# Shaping a nanobody against a HigA antitoxin

Our target is a HigA family addiction module antitoxin from Oceanibaculum nanhaiense.

Target sequence: MAAATATATRDAFAIVTPGDVLKEEFLAEYGLSQNALARAIGISPNRIAEIVNDRRRITADTALRLGLYFGNSPEFWLNLQSQYDLKLAQRALGEEEARRIKAHKAA

Starting nanobody, numbered sequentially along the chain: QVQLQESGGGLVQPGGSLRLSCAASGSTVSKMNGGWYRQPPGKQREWVATILIRGLTIYADSVKGRFAISRDNAKNTVYLQMNDLKPEDTAVYYCNAYKIGEPSWGQGTQVTVSS

Predicted structure:
């Protein structure tokens, strides 16, 4: 009981957001400003800032633009976003509610 | 410019394992994002996994829990450990390395999973 609780708390604090990845692994590592990125991929600096600050999700359009610019494919950006969304949803759902949902038995 | 050479492909039975290697020269992979892609027969190249400069790994849904990407900076090599292989994993596997807009690609290594 206590070990599982501590593990869950630590995992929650370790969730890396899409904004963290864009900021730390791309902008900071490549020496790019948010304005420079916005100009390069043809979207507003405000949209980049909102993604960096975790106020805007990476959409398919943005993922395409980022994938073309950074060379890491749109699917990388989409899966980064969806993996984060799923982790958040799993945390919000909780173990008790998850156990109440029964898997459908395929024929 | 970085040059990449894949190895480790082959023929394997369903449920088996392979480890692909992507040896780099001309630049250090620790300062680049590393990735694996695959091209199944008659299909477009699809993304499989990425290891970011600071070590975060991200996987395509179809391979999560079965594949693991890693990097050995001393050997300047990126790996893809593939476990519980399935026939749909049959493809030519390519590694790449990139920083901005210009990925370098290897020549590819064939993985065939058949019973």
């Amino acid at each position: 009981m206590a070990a599982a609780t501590a593990t869950a708390t630590r995992d929650a604090f370790a969730i890396v957001t899409p904004g963290d990845v864009l900021k730390e692994e791309f902008l900071a590592e490549y020496g790019l400003s948010q304005n420079a990125l916005a100009r390069a991929i043809g979207i507003s600096p405000n949209r980049i800032a909102e993604i960096v600050n975790d106020r805007r999700r990476i959409t398919a359009d943005t993922a395409l633009r980022l994938g073309l610019y950074f060379g890491n494919s749109p699917e990388f950006w989409l899966n980064l976003q969806s993996q984060y969304d799923l982790k958040l949803a799993q945390r919000a759902l909780g173990e008790e509610e998850a156990r109440r949902i029964k898997a459908h038995k395929a024929a | 410019q970085v040059q990449l050479q894949e190895s480790g492909g082959g023929l394997v039975q369903p449920g088996g394992s392979l480890r692909l290697s992507c040896a780099a020269s001309g630049s250090t992979v620790s300062k680049m994002n590393g990735g694996w892609y695959r091209q199944p027969p008659g299909k477009q190249r699809e993304w499989v996994a990425t290891i970011l400069i600071r070590g975060l790994t991200i996987y395509a849904d179809s391979v999560k829990g079965r594949f693991a990407i890693s990097r050995d900076n001393a050997k300047n090599t990126v790996y893809l450990q593939m476990n519980d292989l399935k026939p749909e994993d049959t493809a030519v596997y390519y590694c790449n390395a990139y920083k901005i807009g210009e990925p370098s690609w290897g020549q590819g290594t064939q993985v065939t999973v058949s019973s």

The structures here are computer models, and every effect on binding is predicted from them rather than measured.

## The CDR3 loop

In round 1 we make two changes in the nanobody's CDR3, G101L and P103T, and the design scores level with the start. Neither position keeps a lasting contact with the target, before or after, so the added bulk of leucine apparently has nothing to bury itself against. The starting design remains the running best.

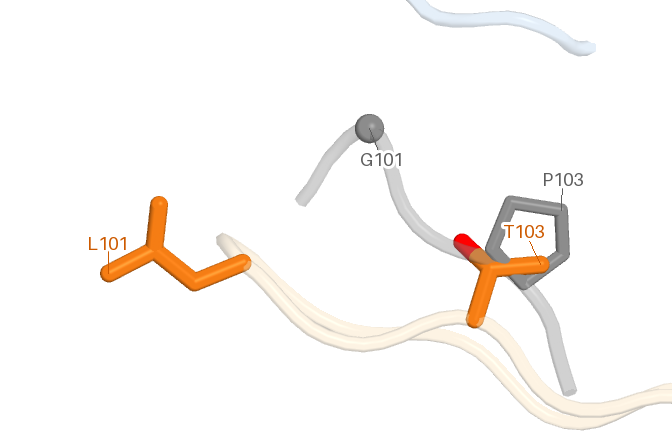
G101L and P103T, with the old binder laid onto the new pose, old side chains gray and new ones orange; target residues, blue in close-ups, are too distant to appear. Dashes in these pictures mark polar contacts in a single prediction; the text goes by what most predictions agree on, which may be fewer bonds.

## The surface around target E25 and F26

Round 2 takes us to CDR2 with L52N, a predicted loss. The leucine lies against the target's E25, F26 and F76, whereas the asparagine variant cannot be placed reliably. A polar amide may be a poor partner for those aromatic rings, but we have no trustworthy contacts to check that against. We keep L52.

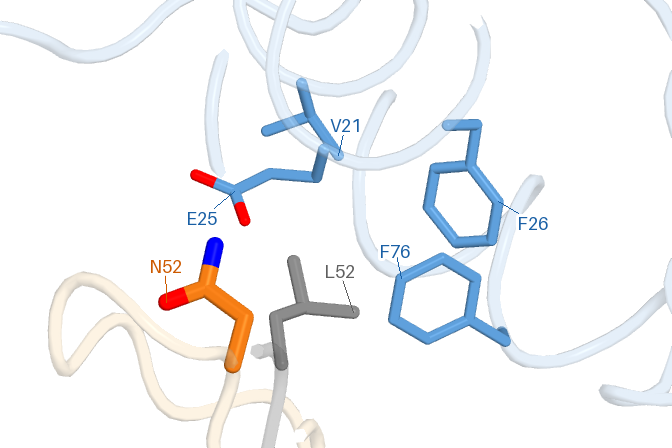
L52N beside target residues V21, E25, F26 and F76.

Round 3 is N33H, in CDR1, and it scores far above the running best. The asparagine makes a hydrogen bond to target Y30. Histidine instead bonds to the backbone of target E25 and rests against E25, F26 and Y30, while the binder's Y98 gains a hydrogen bond to target N72. The likely advantage is that a flat, polar ring can satisfy a backbone group and cover aromatic surface at once. We carry H33 forward.

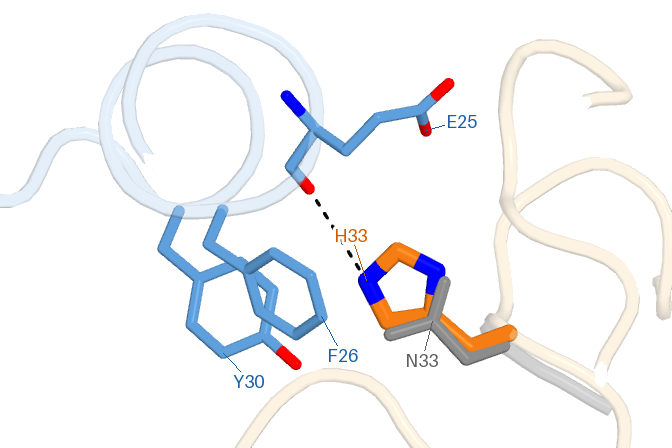
N33H with the target's E25, F26 and Y30.

Round 4 pairs the reversal H33N with L52T, and predicted binding is about unchanged. The asparagine regains its bond to target Y30 and touches F26. Threonine gives up the leucine's contacts with target F26 and F76, but stays against E25 and hydrogen bonds to it. Notice that this design differs from the start only by L52T, so threonine seems to make up for the missing histidine, perhaps by supplying another bond to E25. The running best keeps H33 and L52.

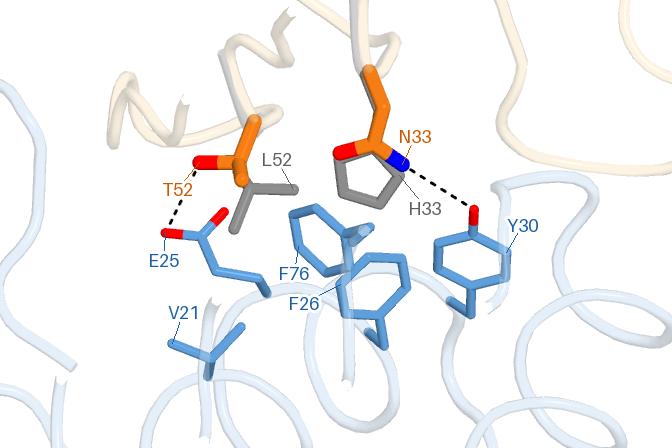
H33N and L52T among target residues E25, F26, Y30 and F76.

With I58L in CDR2 and Y98F in CDR3, round 5 is predicted to bind more weakly. Leucine keeps the isoleucine's contacts with target F76 and L80 but misses N79. Phenylalanine still touches target N72, though without a hydroxyl it loses the hydrogen bond there, and it no longer reaches F70. This round alone cannot divide the blame, and we keep neither change.

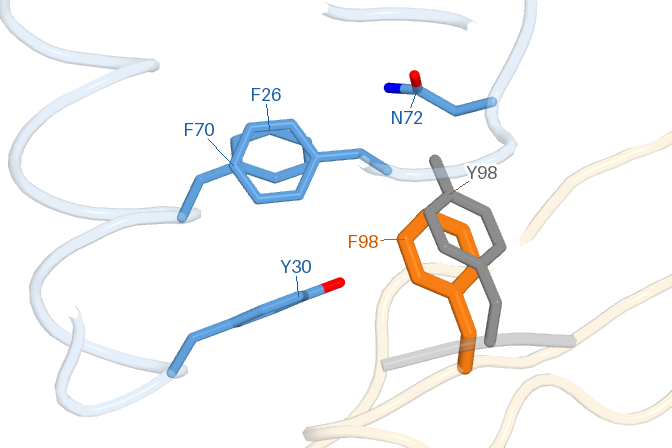
Y98F near the target's F26, Y30, F70 and N72.

Round 6 tries L52F, and the predicted loss is large. The ring meets target E25, F26 and F76, as leucine does, and even adds V21. But look at its neighbours in CDR2: I53 and R54 both lose their backbone hydrogen bonds to target E25, and R54 stops lying against E24. The bulkier side chain probably pushes the loop out of position, so L52 stays.

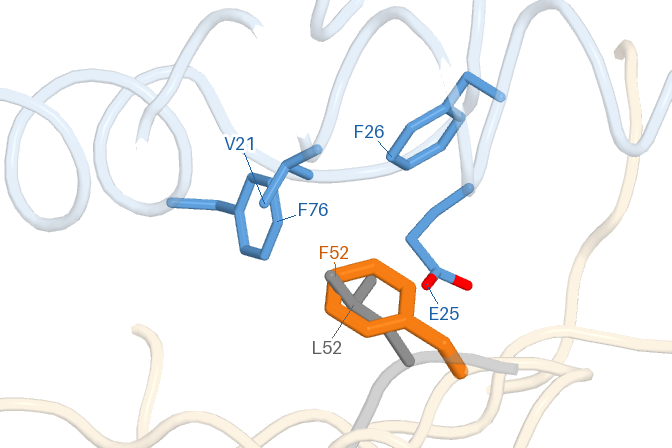
L52F with target residues V21, E25, F26 and F76.

In round 7, R54S in CDR2 brings neither a predicted gain nor a loss. Serine gives up the arginine's salt bridges to target E24 and E29, but keeps the backbone bond to E25 and adds a side-chain bond to it. Elsewhere, the binder's T57 backbone bonds to target Q83, while its H33 and K99 no longer rest on target Y30. These trades may cancel, and salt bridges open to water are often worth little. R54 remains.

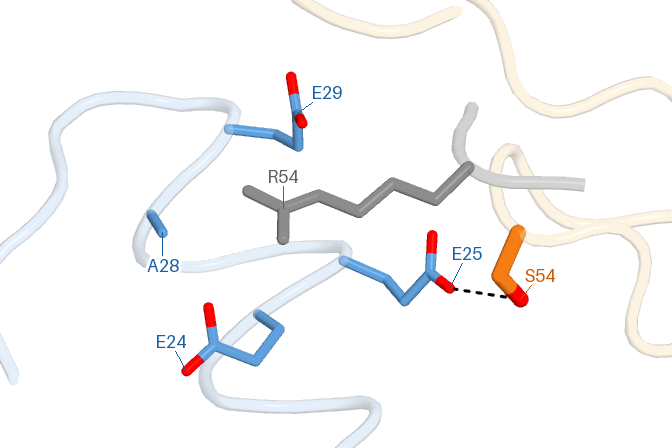
R54S alongside the target's E24, E25, A28 and E29.

Round 8 combines L52F with K99R in CDR3 and scores below the running best. Phenylalanine again adds target V21, and the binder's I53 again loses its backbone bond to E25. Arginine keeps the lysine's hold on target Y30 but drops its bond to the E29 backbone. Other contacts shift too: binder G101 gains a backbone bond with target Y69, while binder W47 leaves target E75. The loss is milder than with L52F alone, so K99R may cushion it, but neither is kept.

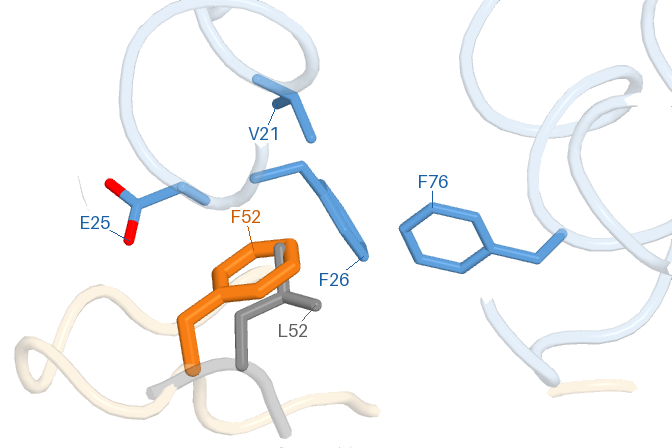
L52F and the surrounding target residues V21, E25, F26 and F76.

Round 9, H33D with Y98G, is predicted to destabilize the complex. Aspartate loses the histidine's contacts and puts a negative charge beside target E25, where we would expect repulsion. Glycine has no side chain to replace the tyrosine against target F70 and N72. Either change could be costly, and a new backbone bond from binder Y59 to target N79 does not rescue the pair. We set both aside.

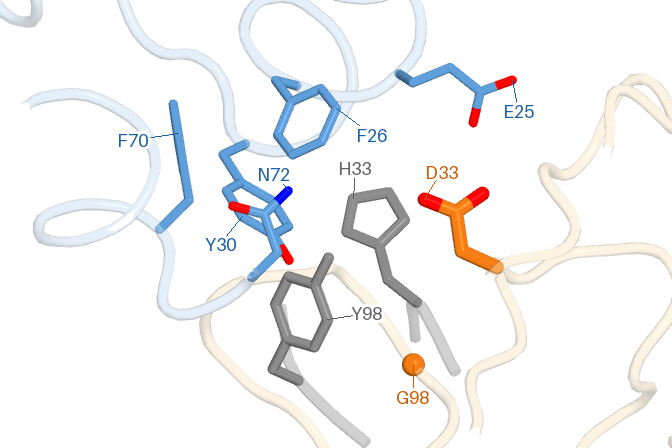
H33D and Y98G with the target's E25, F26, Y30, F70 and N72.

## The helix bearing target F76, N79 and L80

Round 10 tests I58L alone, and it scores about even with the running best. Both isomers sit against target F76, N79 and L80, and the binder's K99 picks up a salt bridge to target E29. This suggests that the loss in round 5 comes from Y98F or from the combination. We stay with isoleucine.

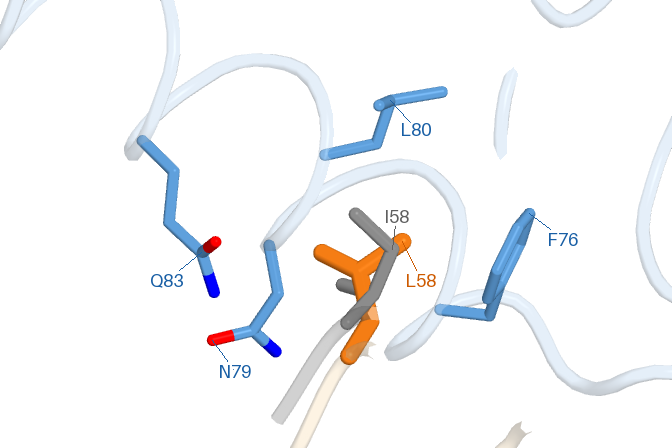
I58L facing target residues F76, N79, L80 and Q83.

Round 11 brings I58V together with G101R, and the design is predicted to bind more tightly. Valine, though smaller, still reaches target F76, N79 and L80. Around it, new hydrogen bonds run from the binder's T57 backbone to target Q83, and from its Y59 backbone and D61 to target N79. The shorter side chain may let this stretch settle against the helix. Arginine, like the glycine it replaces, has no persistent partner, but could act through its charge or the loop's shape, so we cannot assign the credit. Both changes join the running best.

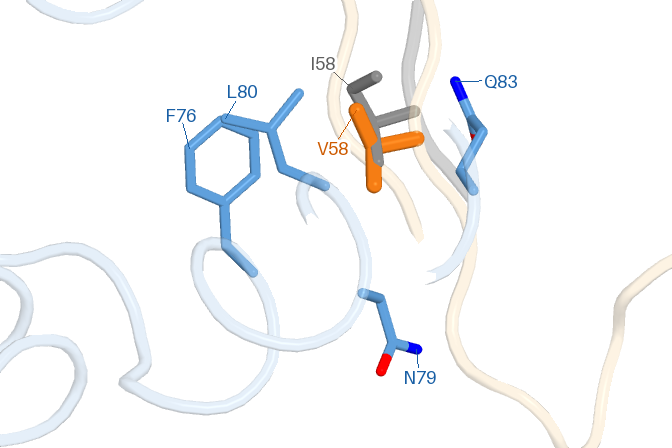
I58V beside the target's F76, N79, L80 and Q83.

## CDR1 and CDR2 against the acidic helix

Round 12 puts L52F into this new background, where it scores far below the running best. Leucine and phenylalanine now touch the same target residues, V21, E25, F26 and F76. Once more the binder's I53 and R54 lose their backbone bonds to E25, and its W47 also leaves target S73. R54 gains a salt bridge to E25, which apparently is no substitute for a well-seated backbone. We keep leucine.

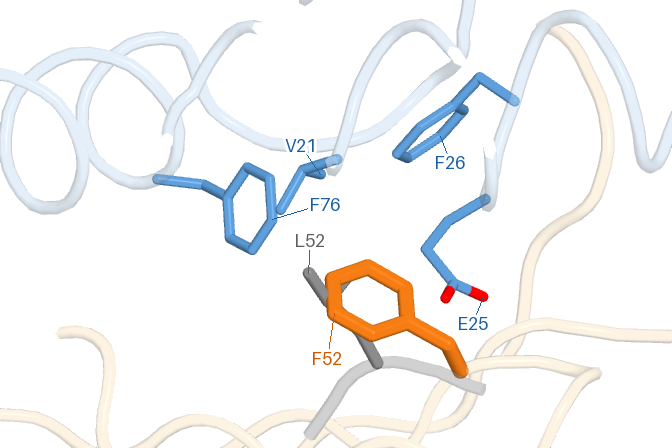
L52F amid target residues V21, E25, F26 and F76.

Round 13 introduces H33W and, in CDR2, L56F, for a large predicted loss. Tryptophan still covers target F26 and Y30 but loses the histidine's hold on E25, including the hydrogen bond. Phenylalanine settles against target V16 and L80, which the leucine only grazes. Meanwhile, binder L52 loses target F26, and binder Y98 loses its bond to N72. Crowding by tryptophan is plausible, although L56F may contribute, and neither goes forward.

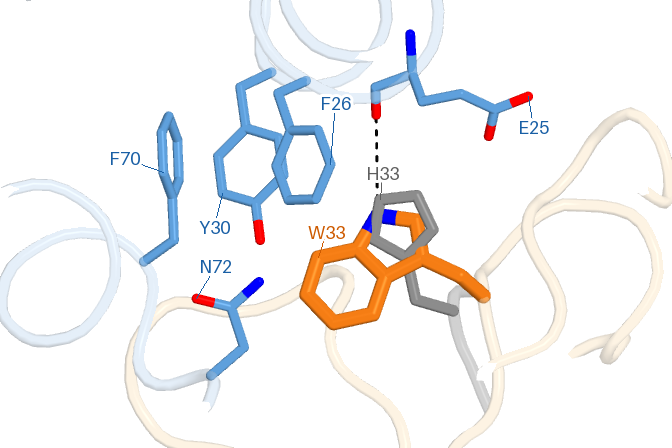
H33W with the target's E25, F26, Y30, F70 and N72.

## The edge at target E29, Y30 and N72

In round 14, the CDR3 changes Y98N and I100P are predicted to stabilize the complex. Asparagine gives up the tyrosine's bond to target N72 and only brushes Y30 and F70. Proline lies against target Y30, as isoleucine does. The binder's K99 lets go of target E29 and Y30, while its H33 gains a further hydrogen bond to E25. With so much lost, the contacts do not readily explain the gain. Proline may stiffen the loop, or the smaller residue at 98 may give H33 room. We carry both forward.

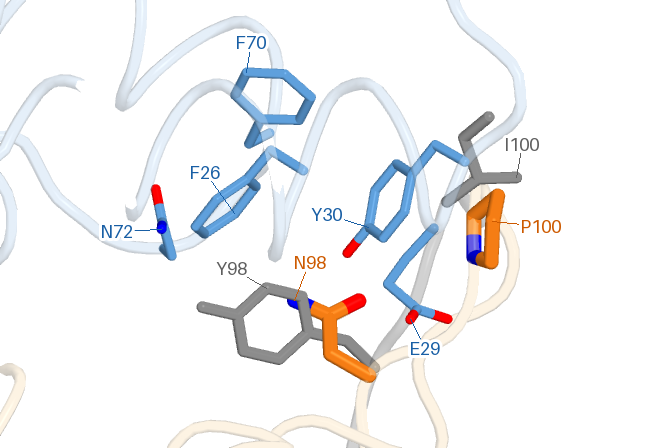
Y98N and I100P near target residues F26, E29, Y30, F70 and N72.

Round 15 makes two CDR2 changes, I53V and T57P, and is predicted to bind more weakly. Valine keeps the backbone bond to target E25 but falls short of E29. Proline keeps the backbone bond to target Q83, yet the nearby binder residue D61 loses its bond to N79. The cost could lie in the shorter side chain or the more constrained backbone. The running best is unchanged.

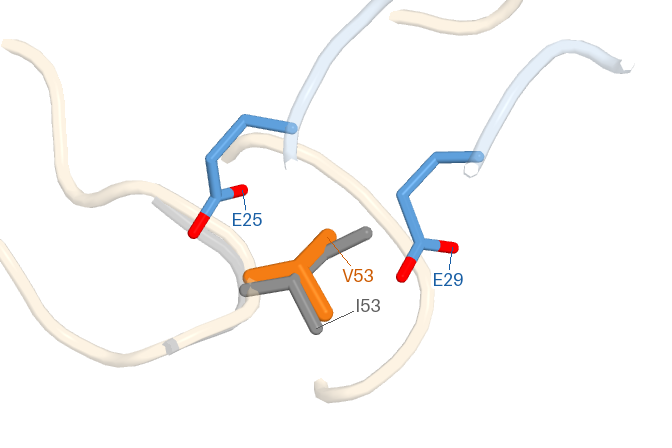
I53V next to the target's E25 and E29.

Round 16, L52I with N98H, scores below the running best. Isoleucine retains target V21, E25 and F76 but loses F26, perhaps because it branches closer to the backbone. Histidine reaches target G71 and N72, beyond the asparagine's light contacts. Elsewhere, binder R54 loses its salt bridge to target E24, and binder L56 leaves V16. We cannot separate the two changes, and we keep neither.

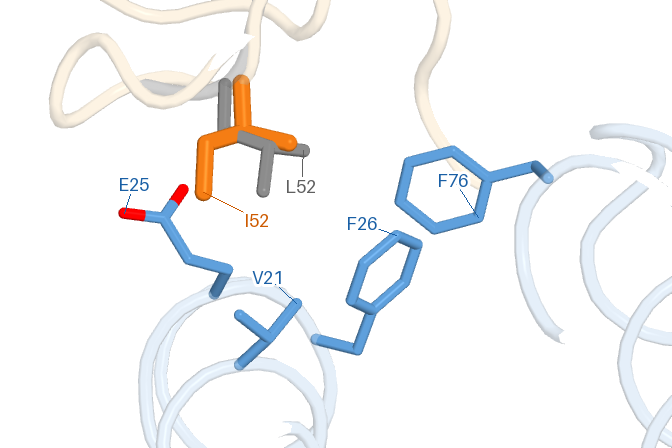
L52I with target residues V21, E25, F26 and F76.

## The whole interface

The best design overall comes from round 14 and carries N33H, I58V, Y98N, I100P and G101R. It scores far above the start, and its interface is modelled with confidence.

Final sequence: QVQLQESGGGLVQPGGSLRLSCAASGSTVSKMHGGWYRQPPGKQREWVATILIRGLTVYADSVKGRFAISRDNAKNTVYLQMNDLKPEDTAVYYCNANKPREPSWGQGTQVTVSS

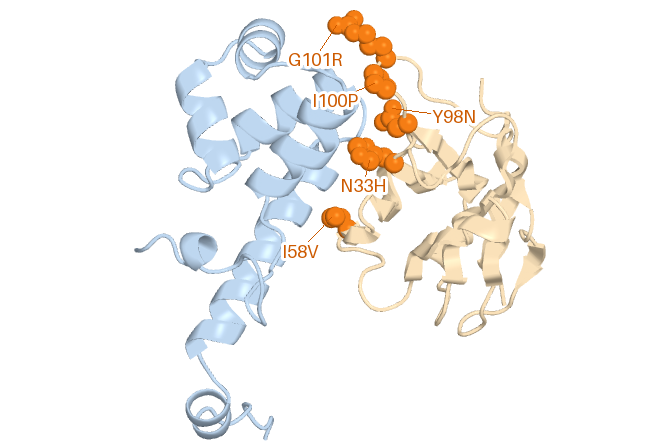
The final complex, with the target pale blue, the binder pale orange and side chains that differ from the start as orange spheres.

So what does this target want? Above all, the predictions favor hydrogen bonds to its E25, with cover for the neighbouring F26 and F76. Histidine at binder position 33 bonds to E25 and covers F26, and it is the only change to give a large predicted gain by itself. Leucine at 52 fits against both rings while letting the backbone of 53 and 54 reach E25. N33 with T52 is a comparable alternative where tested, and the charge at 54 appears dispensable.

Along the target helix running through F76 to Q83, the favored binder uses W47, T50 and a modest aliphatic residue at 58, with hydrogen bonds from T57, Y59 and D61. Valine at 58 is favored together with R101. In CDR3, the predictions favor N98 paired with P100, the proline resting on target Y30.

They argue against phenylalanine at binder position 52 in every background tried, and against asparagine there. Aspartate and tryptophan at 33 also look unfavorable, as does V53 with P57, though that evidence comes from paired changes. On this surface, extra bulk is a poor predicted bargain when it costs the hydrogen bonds to target E25.